The target was a P-II family nitrogen regulator from Kiloniella laminariae.

Target sequence: MSDKKQPKLVVIITESVIETTLLTDLEVLGVKGFTISDVRGRGHRGTRAGEWGIDGNIRIEIVCGESLSDQILAFLEQKYYDNYAMITYCSDVSVIRPEKFLG

Starting antibody Fv, with heavy (HC) and light (LC) chains each numbered sequentially: VH: QVQLVQSGAEVKKPGASVKVSCKASGYTFTDYIMNWVRQAPGQGLEWIGWIFPKFGTTKYNEKFKGRVTMTRDTSISTAYMELSRLRSDDTAVYYCATDGYKRRKRISYWGQGTLVTVSS VL: DIQMTQSPSSLSASVGDRVTITCKASQNVLPFLAWFQQKPGKAPKALIYSVSKLYSGVPSRFSGSGSGTDFTLTISSLQPEDFATYYCQQSLSYPSTFGQGTKLEIK

Modelled complex:
């Protein structure tokens, strides 16, 4: 498994209040498609992020290539992670017709 | 220690281009967004845009779109800002600046500034 | 564009005074509000990010506060080295924008 064409799933769970701003930044990075859902939950991380649950929370799912997934994670850490409640993770996925998700 | 060292002052005529360099040391250049900001003589600060050096991704202030290009060379930890079709009101000190975390320490460093003078 | 309006435009104060400088945004910018200090002939120096968090090495006499659109930078006991111009900056919305500056003179 040395193939660099491994599809990734990037998941972002964060405050609903930043949806519009966050989506603008994701488009700047080259994200073309995503799924958003409303979610509830409880975090136990430190208070470096914002406050969970004030105006609701969203889950954003992005299927993309490894380079774009790396860029998303690095950008979120730099701009958002200190200022808002946010959990971000990335996993390997198998998708049907993977070429449409790999840049 | 973190250091941003910019290229020297430039004198240009209207219609020319200028390319300012910013060499970074003391931190991982590719991990942090580099901003460009200018300050006209006796005036406040104006954001020009940023580049994410690892990926080459840029965002420009729409005021400068079409005239500004930001690039970098990661092999020498250097960012560049090029402004074309210069006008007299582009006379300013141009700064590079970075703002991010390095090993849980917040860093914010500014270059020393590069004076660009545009005159006939 | 989000407009950032500082007041006062300038002020004079004595060593030891408590000084406040205000910054008003044309819309909510929380928490992407920063403060900078600039001395004549020098690059700006970052003081505060995220409204109230100090950069490393910034003296504890500096503090920031605010809510919604109204923000303050406070110097609790003014020192001679605090002579400078101070700028606020929002980074929530593109383009990032600065206040026009507040010049602080020490009597």
């Amino acid at each position: 498994m040395s193939d660099k064409k491994q599809p990734k799933l990037v998941v972002i769970i964060t405050e609903s209040v930043i949806e519009t701003t966050l989506l603008t930044d994701l488009e700047v990075l080259g994200v073309k498609g995503f799924t958003i859902s409303d979610v509830r939950g409880r975090g136990h991380r430190g208070t470096r992020a914002g406050e969970w649950g004030i105006d609701g929370n969203i889950r954003i799912e992005i299927v993309c290539g490894e380079s774009l997934s790396d860029q998303i994670l690095a950008f979120l850490e730099q701009k958002y992670y200190d200022n808002y409640a946010m959990i971000t993770y990335c996993s390997d996925v198998s998708v049907i017709r993977p070429e449409k998700f790999l840049g | 220690q973190v250091q941003l060292v910019q290229s020297g002052a430039e004198v240009k005529k209207p219609g020319a281009s200028v390319k300012v360099s910013c060499k970074a040391s003391g931190y991982t250049f590719t991990d942090y967004i580099m901003n460009w900001v200018r300050q006209a003589p006796g005036q406040g600060l104006e954001w020009i845009g940023w580049i994410f050096p690892k990926f080459g991704t840029t965002k420009y202030n729409e005021k400068f779109k079409g005239r500004v290009t930001m690039t970098r060379d990661t092999s020498i930890s250097t960012a560049y800002m090029e402004l074309s079709r210069l006008r007299s009101d582009d006379t300013a000190v141009y700064y590079c600046a970075t703002d991010g975390y390095k090993r849980r320490k917040r860093i914010s460093y500014w270059g020393q500034g590069t004076l660009v003078t545009v005159s006939s | 564009d989000i407009q950032m309006t500082q007041s006062p435009s300038s002020l004079s104060a004595s060593v030891g005074d408590r000084v406040t400088i205000t910054c008003k945004a044309s819309q909510n910018v929380l928490p992407f509000l920063a403060w900078f200090q600039q001395k004549p002939g020098k690059a700006p120096k970052a003081l505060i990010y995220s409204v109230s968090k100090l950069y490393s090495g910034v003296p504890s006499r500096f503090s920031g506060s605010g809510s919604g659109t109204d923000f303050t930078l406070t110097i609790s006991s003014l020192q001679p080295e605090d002579f400078a111009t101070y700028y606020c900056q929002q980074s929530l919305s593109y383009p990032s924008t600065f206040g026009q500056g507040t010049k602080l003179e020490i009597k």

All complexes here were modeled, so structures and binding outcomes alike are predictions rather than measurements.

The first candidate, HC T57Q/LC P31L/LC F32V, was set against the starting design, and its predicted binding was far inferior. In that parent sequence, HC T57 hydrogen-bonded to target Q71, while LC P31 and F32 lay against target N83 and Y84, with F32 also reaching K79 and Y80. Valine may have been too small to replace the ring, but the candidate had no reliable pose to check.

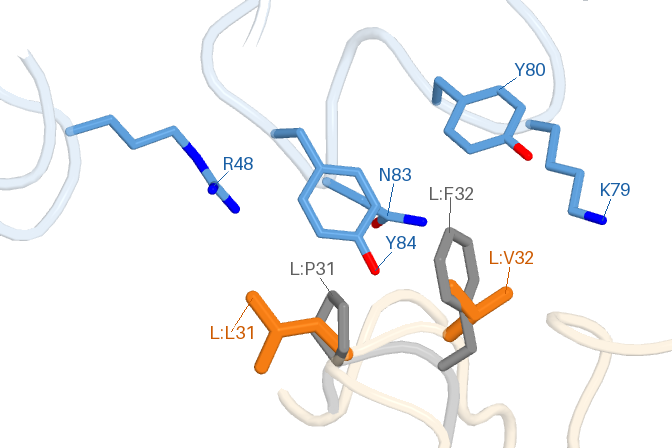
LC F32V and P31L near target K79, Y80, N83 and Y84, with old side chains gray, new ones orange and target residues blue. Only one of the repeated predictions is pictured each time, with dashes for its possible hydrogen bonds; the description keeps to bonds found in a majority of the models.

For predicted binding, HC Y32L/HC Y101K/LC F32Y was roughly neutral. HC L32 packed against target Q78, which the tyrosine had only grazed, but HC K101 lost the hydrogen bond and packing with target D82. In a shifted pose, LC Y32 lay against target I18 and N83, and LC Y94 gained a hydrogen bond to target K79. Gains and losses seemed to cancel, and the parent stayed.

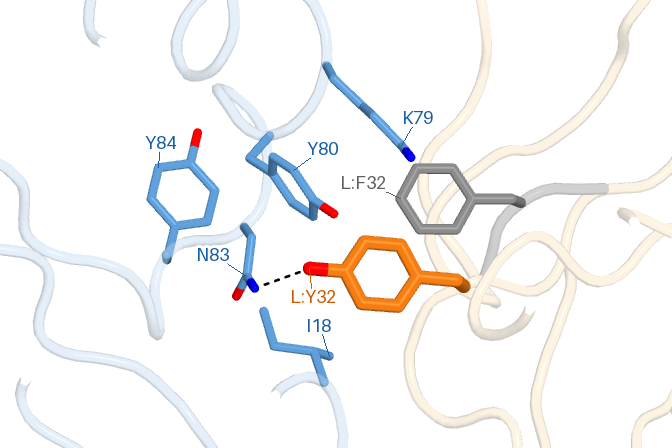
LC F32Y with target I18, K79, Y80, N83 and Y84.

HC F52V/LC P31S came out as a probable large impairment, with no trustworthy modeled complex. HC F52, in CDR-H2, had covered A74 and F75 on a target helix. A short, branched valine might not reach that hydrophobic patch, though serine also removed the proline ring that had rested on target N83 and Y84.

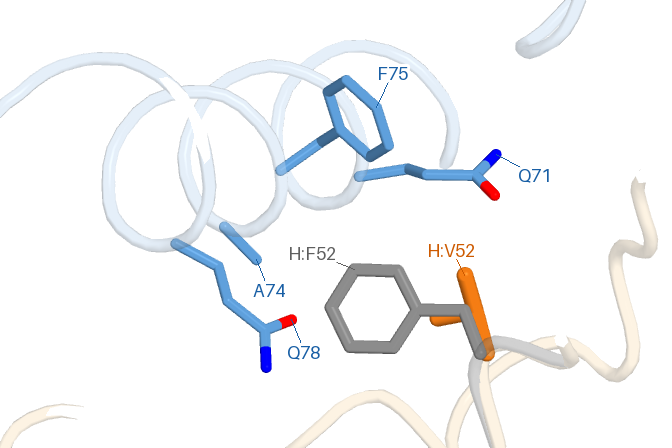
HC F52V laid onto the parent's pose, near target Q71, A74, F75 and Q78.

When HC I33L/LC L30I/LC Y94V was introduced, predicted binding declined steeply, and the pose was uncertain. HC I33 had packed against target F75 and Q78, and the LC L30 backbone had hydrogen-bonded to target Y84. Those swaps changed only side-chain branching, whereas valine at LC 94 could not keep the tyrosine's hydrogen bond to target D25. Any of them could have contributed.

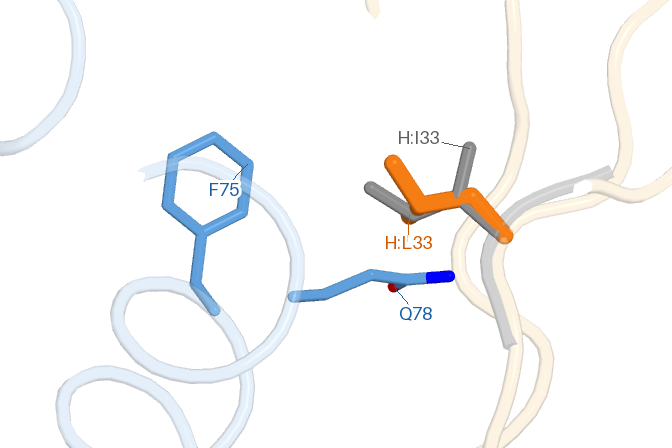
HC I33L laid onto the parent's pose, beside target F75 and Q78.

The HC F52M/LC F32R/LC Y94F candidate was compared with the parent sequence, and its computed binding was judged much worse. Methionine kept HC 52 hydrophobic, but LC R32 put a positive charge where a ring had met target K79, and LC F94 lacked the hydroxyl that had bonded to target D25. Without a dependable pose, both remained only suspects.

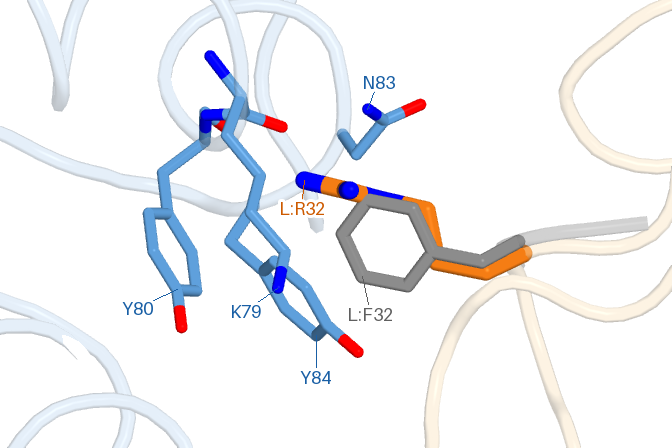
LC F32R laid onto the parent's pose, near target K79, Y80, N83 and Y84.

Set against the parent, HC T58D/D99E/G100A proved far inferior in predicted binding and could not be placed convincingly. HC T58 had only brushed target V28, HC D99 had skimmed target Q78, and HC G100 had made no lasting contact. Contacts did not explain the drop, though replacing a flexible glycine might have reshaped CDR-H3.

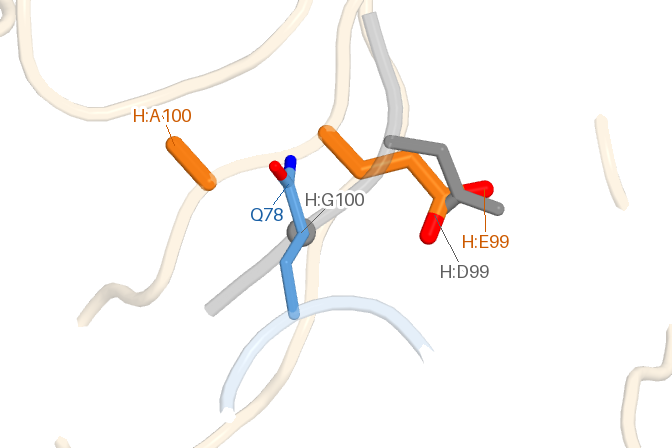
HC D99E and G100A laid onto the parent's pose, near target Q78.

HC F52V/Y101R was strongly detrimental to predicted binding. Arginine might seem a natural partner for target D82, which HC Y101 had contacted, but no credible complex emerged. This candidate shared the shortening of HC 52 with an earlier large loss, pointing to poor coverage of target A74 and F75 without proving it.

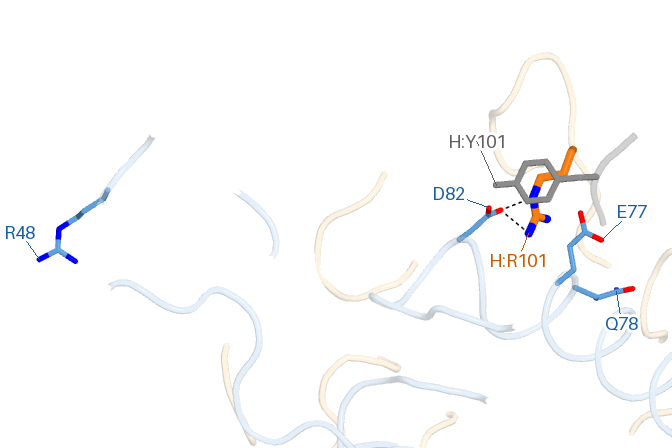
HC Y101R with target R48, E77, Q78 and D82.

For HC F55K/LC P31E/LC L92F, the prediction was a severe impairment. Lysine replaced the HC ring that had lain across target D70, Q71 and A74. Glutamate brought a charge beside target N83 and Y84, and phenylalanine added bulk at LC 92, near target T21 and K79. The model settled on no clear pose, leaving the cause open.

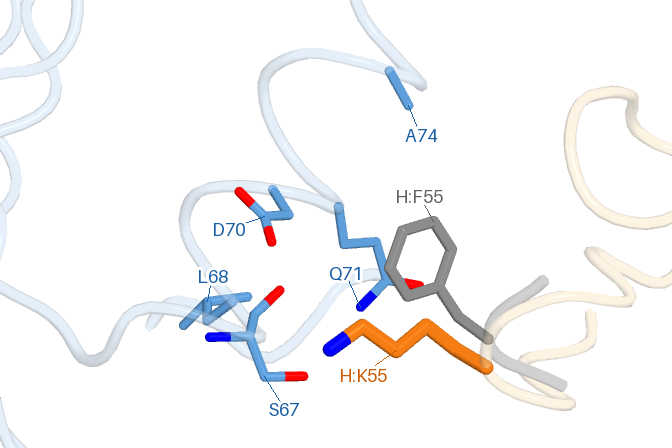
HC F55K laid onto the parent's pose, near target S67, D70, Q71 and A74.

With HC F55N/LC F32E introduced, predicted binding declined. HC N55 hydrogen-bonded to target Q71 and LC E32 to target Y84, but each packed against only that partner, where the phenylalanines had spanned broad patches. The pose shifted, and HC T57 lost its own bond to Q71. The new polar contacts apparently did not repay the lost aromatic surface.

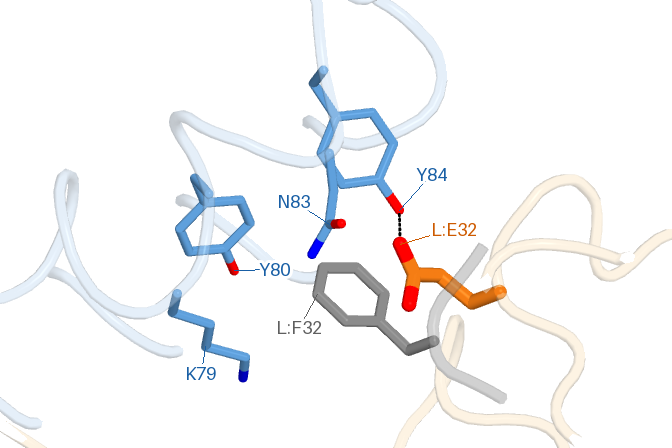
LC F32E with target K79, Y80, N83 and Y84.

HC D31E/R106L was assessed next, and its modeled binding was judged far worse, with no reliable pose. HC D31 had only grazed target Q78, and HC R106 had no stable partner, so direct contacts offered little explanation. Removing a positive charge near acidic target D82 was one possibility.

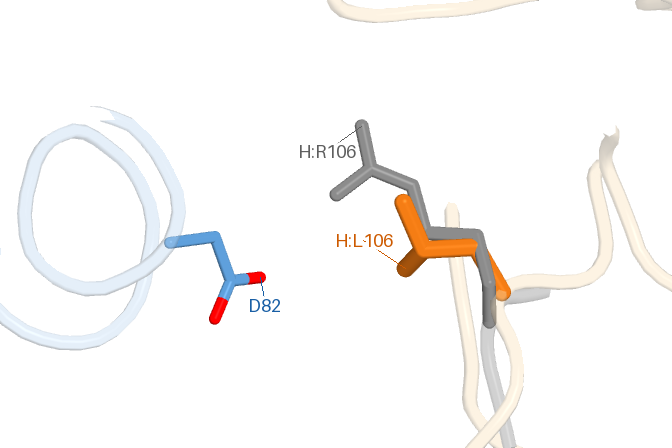
HC R106L laid onto the parent's pose, near target D82.

Against the parent sequence, HC R106K/LC F32Y/LC Y94L was predicted to be far inferior, and its placement was unresolved. Lysine preserved the charge at HC 106, and LC F32Y had appeared in a neutral candidate. Suspicion therefore fell on LC L94, which could not hydrogen-bond to target D25. Every candidate lacking that tyrosine had fared badly, although each carried other substitutions.

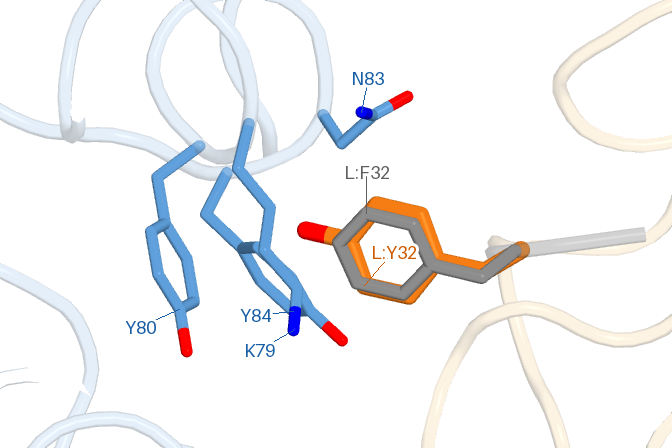
LC F32Y laid onto the parent's pose, near target K79, Y80, N83 and Y84.

For predicted binding, HC F52M/LC P31K/LC F32Y was beneficial, and it became the parent sequence. HC M52 kept the packing on target A74 and F75, suggesting that a long, flexible hydrophobe could stand in for the ring. LC K31 packed against target Y84 and made a backbone hydrogen bond to it, plausibly using the amide hydrogen that proline lacks. LC Y32 lay against target Y80 and Y84. Elsewhere, HC Y101 traded its hydrogen bond to target D82 for packing on E77 and Y81 and a backbone-to-backbone bond with Q78.

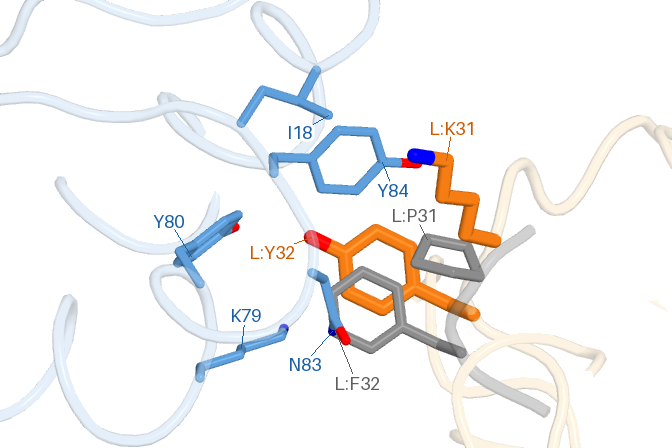
LC F32Y and P31K with target I18, K79, Y80, N83 and Y84.

HC T58V/LC S91N registered as a probable impairment in the model. Valine brushed target V28 just as threonine had, while LC N91 lost serine's slight contact with target K79. The effects seemed indirect: HC F55, HC Y101 and LC K31 lost packing against target A74, E77 and Y84, respectively.

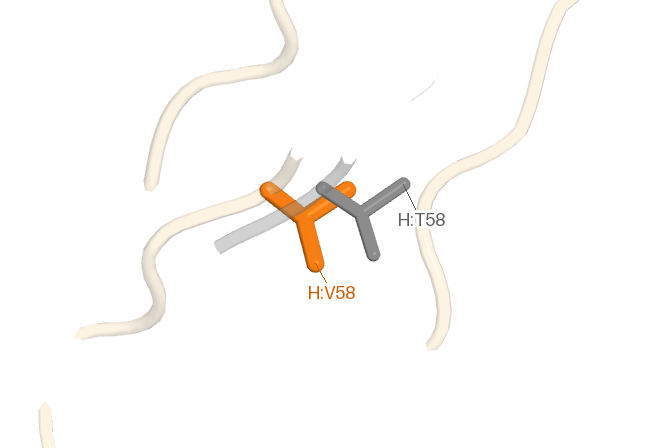
HC T58V, with no target residue close enough to be drawn.

When the reversions HC M52F/LC K31P were introduced, predicted binding fell sharply. HC F52 still covered target A74 and F75, but LC P31 lost both the packing and the backbone bond with target Y84. Despite new contacts elsewhere, the backbones of HC D31 and I33 also let go of target Q78. With LC Y32 in place, the methionine, the lysine or both evidently mattered, and both were kept.

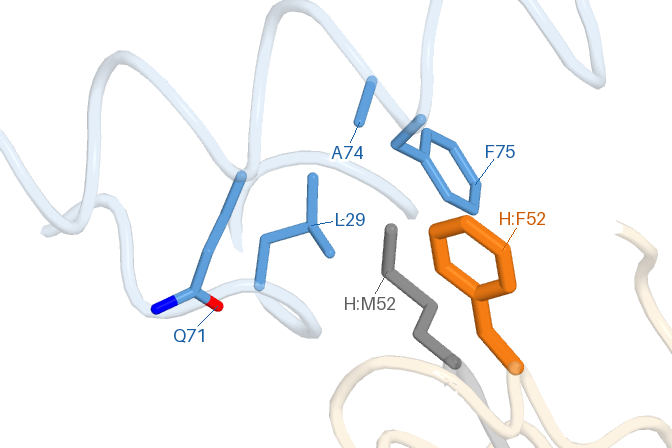
HC M52F with target L29, Q71, A74 and F75.

HC D99R/LC Y32F/LC S96Y was compared with the parent, and its predicted binding was judged better. Neither HC D99 nor LC S96 had held a steady contact. Now HC R99, in CDR-H3, formed a salt bridge with target D82 and a hydrogen bond to the Q78 backbone, while LC Y96, in CDR-L3, hydrogen-bonded to target K79. The restored LC F32 added K79 to its packing on target Y80 and Y84, and the LC S91 backbone bonded to K79 too. Longer side chains seemed to have bridged gaps, and all three substitutions were carried forward together.

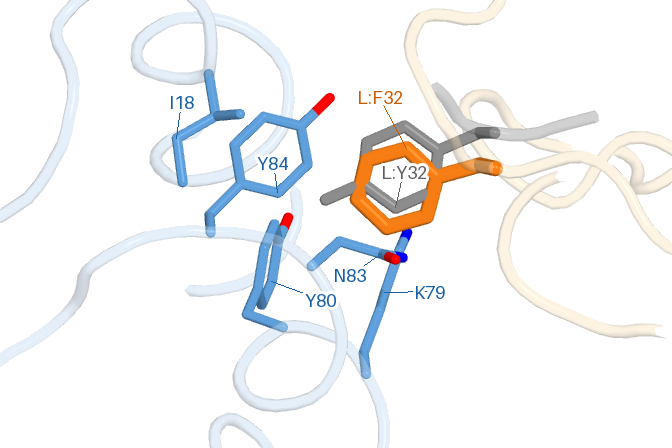
LC Y32F with target I18, K79, Y80, N83 and Y84.

Set against this new parent, HC T57V/HC R99K/LC K53S was essentially indistinguishable in predicted binding. HC V57 lost the hydrogen bond to target Q71, HC K99 kept none of arginine's contacts, and LC S53 no longer reached the target D82 backbone. New bonds from LC S50 to that backbone and from the HC D31 backbone to target Q78 may have compensated. The parent was retained.

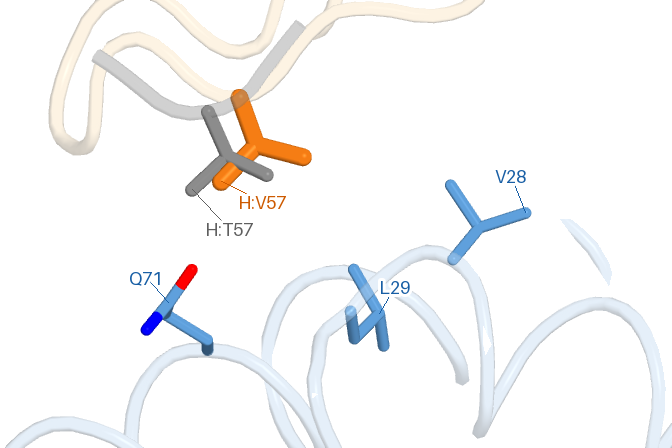
HC T57V with target V28, L29 and Q71.

HC M52W/F55W/R104G was likewise neutral for computed binding and was not adopted. The tryptophans covered more of the target helix, HC W52 adding Q78 and HC W55 adding A74, while HC 104 had no steady contact before or after. However, HC I33 lost its packing on target Q78, and LC Y96 its bond to target K79. Larger rings seemed to fit without a net gain.

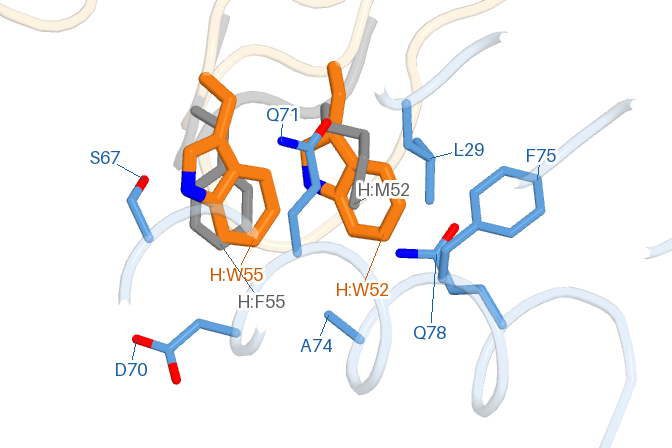
HC F55W and M52W with target D70, Q71, A74, F75 and Q78.

HC F55Y/LC L92A emerged as a probable improvement in predicted binding and was adopted. HC Y55 kept the ring against target D70 and Q71 and added a hydrogen bond to the D70 backbone, plausibly through its hydroxyl. LC A92 only grazed target T21, giving up leucine's packing there and its backbone bonds to T21 and K79. HC Y101 regained packing on target E77 and its backbone bond with Q78, while HC R99 lost its salt bridge. The tyrosine offered the simpler explanation, but neither substitution was tested alone.

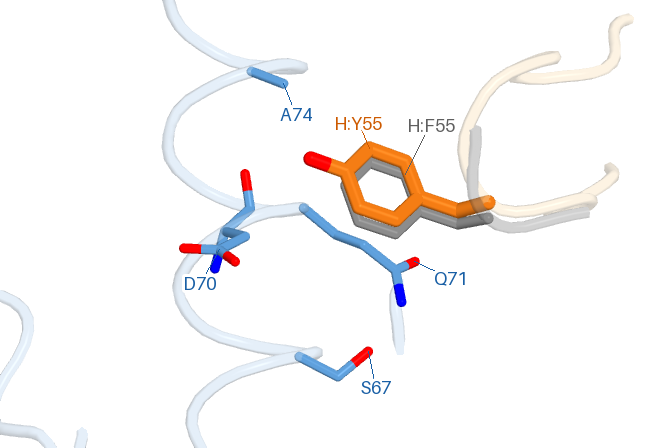
HC F55Y with target S67, D70, Q71 and A74.

That candidate was the best overall, with a confidently modeled interface and predicted binding far better than the start. It carried HC F52M/F55Y/D99R and LC P31K/L92A/S96Y.

Final sequence: VH: QVQLVQSGAEVKKPGASVKVSCKASGYTFTDYIMNWVRQAPGQGLEWIGWIMPKYGTTKYNEKFKGRVTMTRDTSISTAYMELSRLRSDDTAVYYCATRGYKRRKRISYWGQGTLVTVSS VL: DIQMTQSPSSLSASVGDRVTITCKASQNVLKFLAWFQQKPGKAPKALIYSVSKLYSGVPSRFSGSGSGTDFTLTISSLQPEDFATYYCQQSASYPYTFGQGTKLEIK

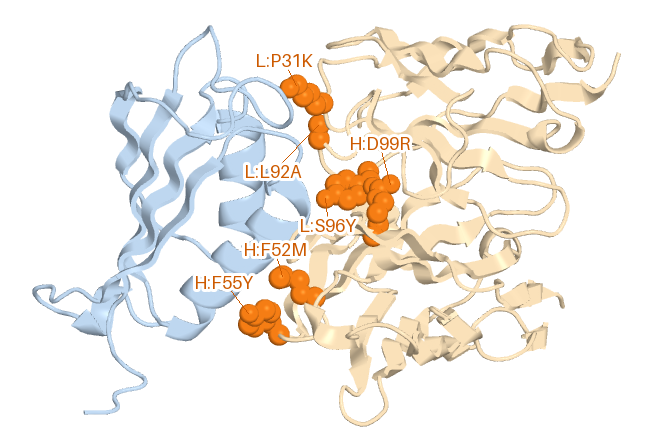
The final complex, with the target pale blue, the binder pale orange and side chains that differ from the start as orange spheres.

The predictions favored a binder that covered the target's helical surface with large side chains. HC I33, W50 and M52 gathered around target F75, with methionine or tryptophan workable at HC 52. HC 55 did best with an aromatic ring, the final tyrosine also bonding to the target D70 backbone. Target Q78 took hydrogen bonds from the backbones of HC D31, I33 and Y101. Near target D82, the models favored positive charge, with HC R106 supplying the final salt bridge.

On the light chain, they favored lysine at 31 against target Y84, an aromatic ring at 32 over target K79, Y80 and Y84, and tyrosines at 94 and 96 to hydrogen-bond with target D25 and K79.

Although substitutions were always tested in combination, the predictions argued against valine at HC 52, lysine or asparagine at HC 55, small or charged residues at LC 32, and any loss of the LC Y94 hydroxyl. New hydrogen bonds tended to accompany gains when the aromatic packing around them was preserved.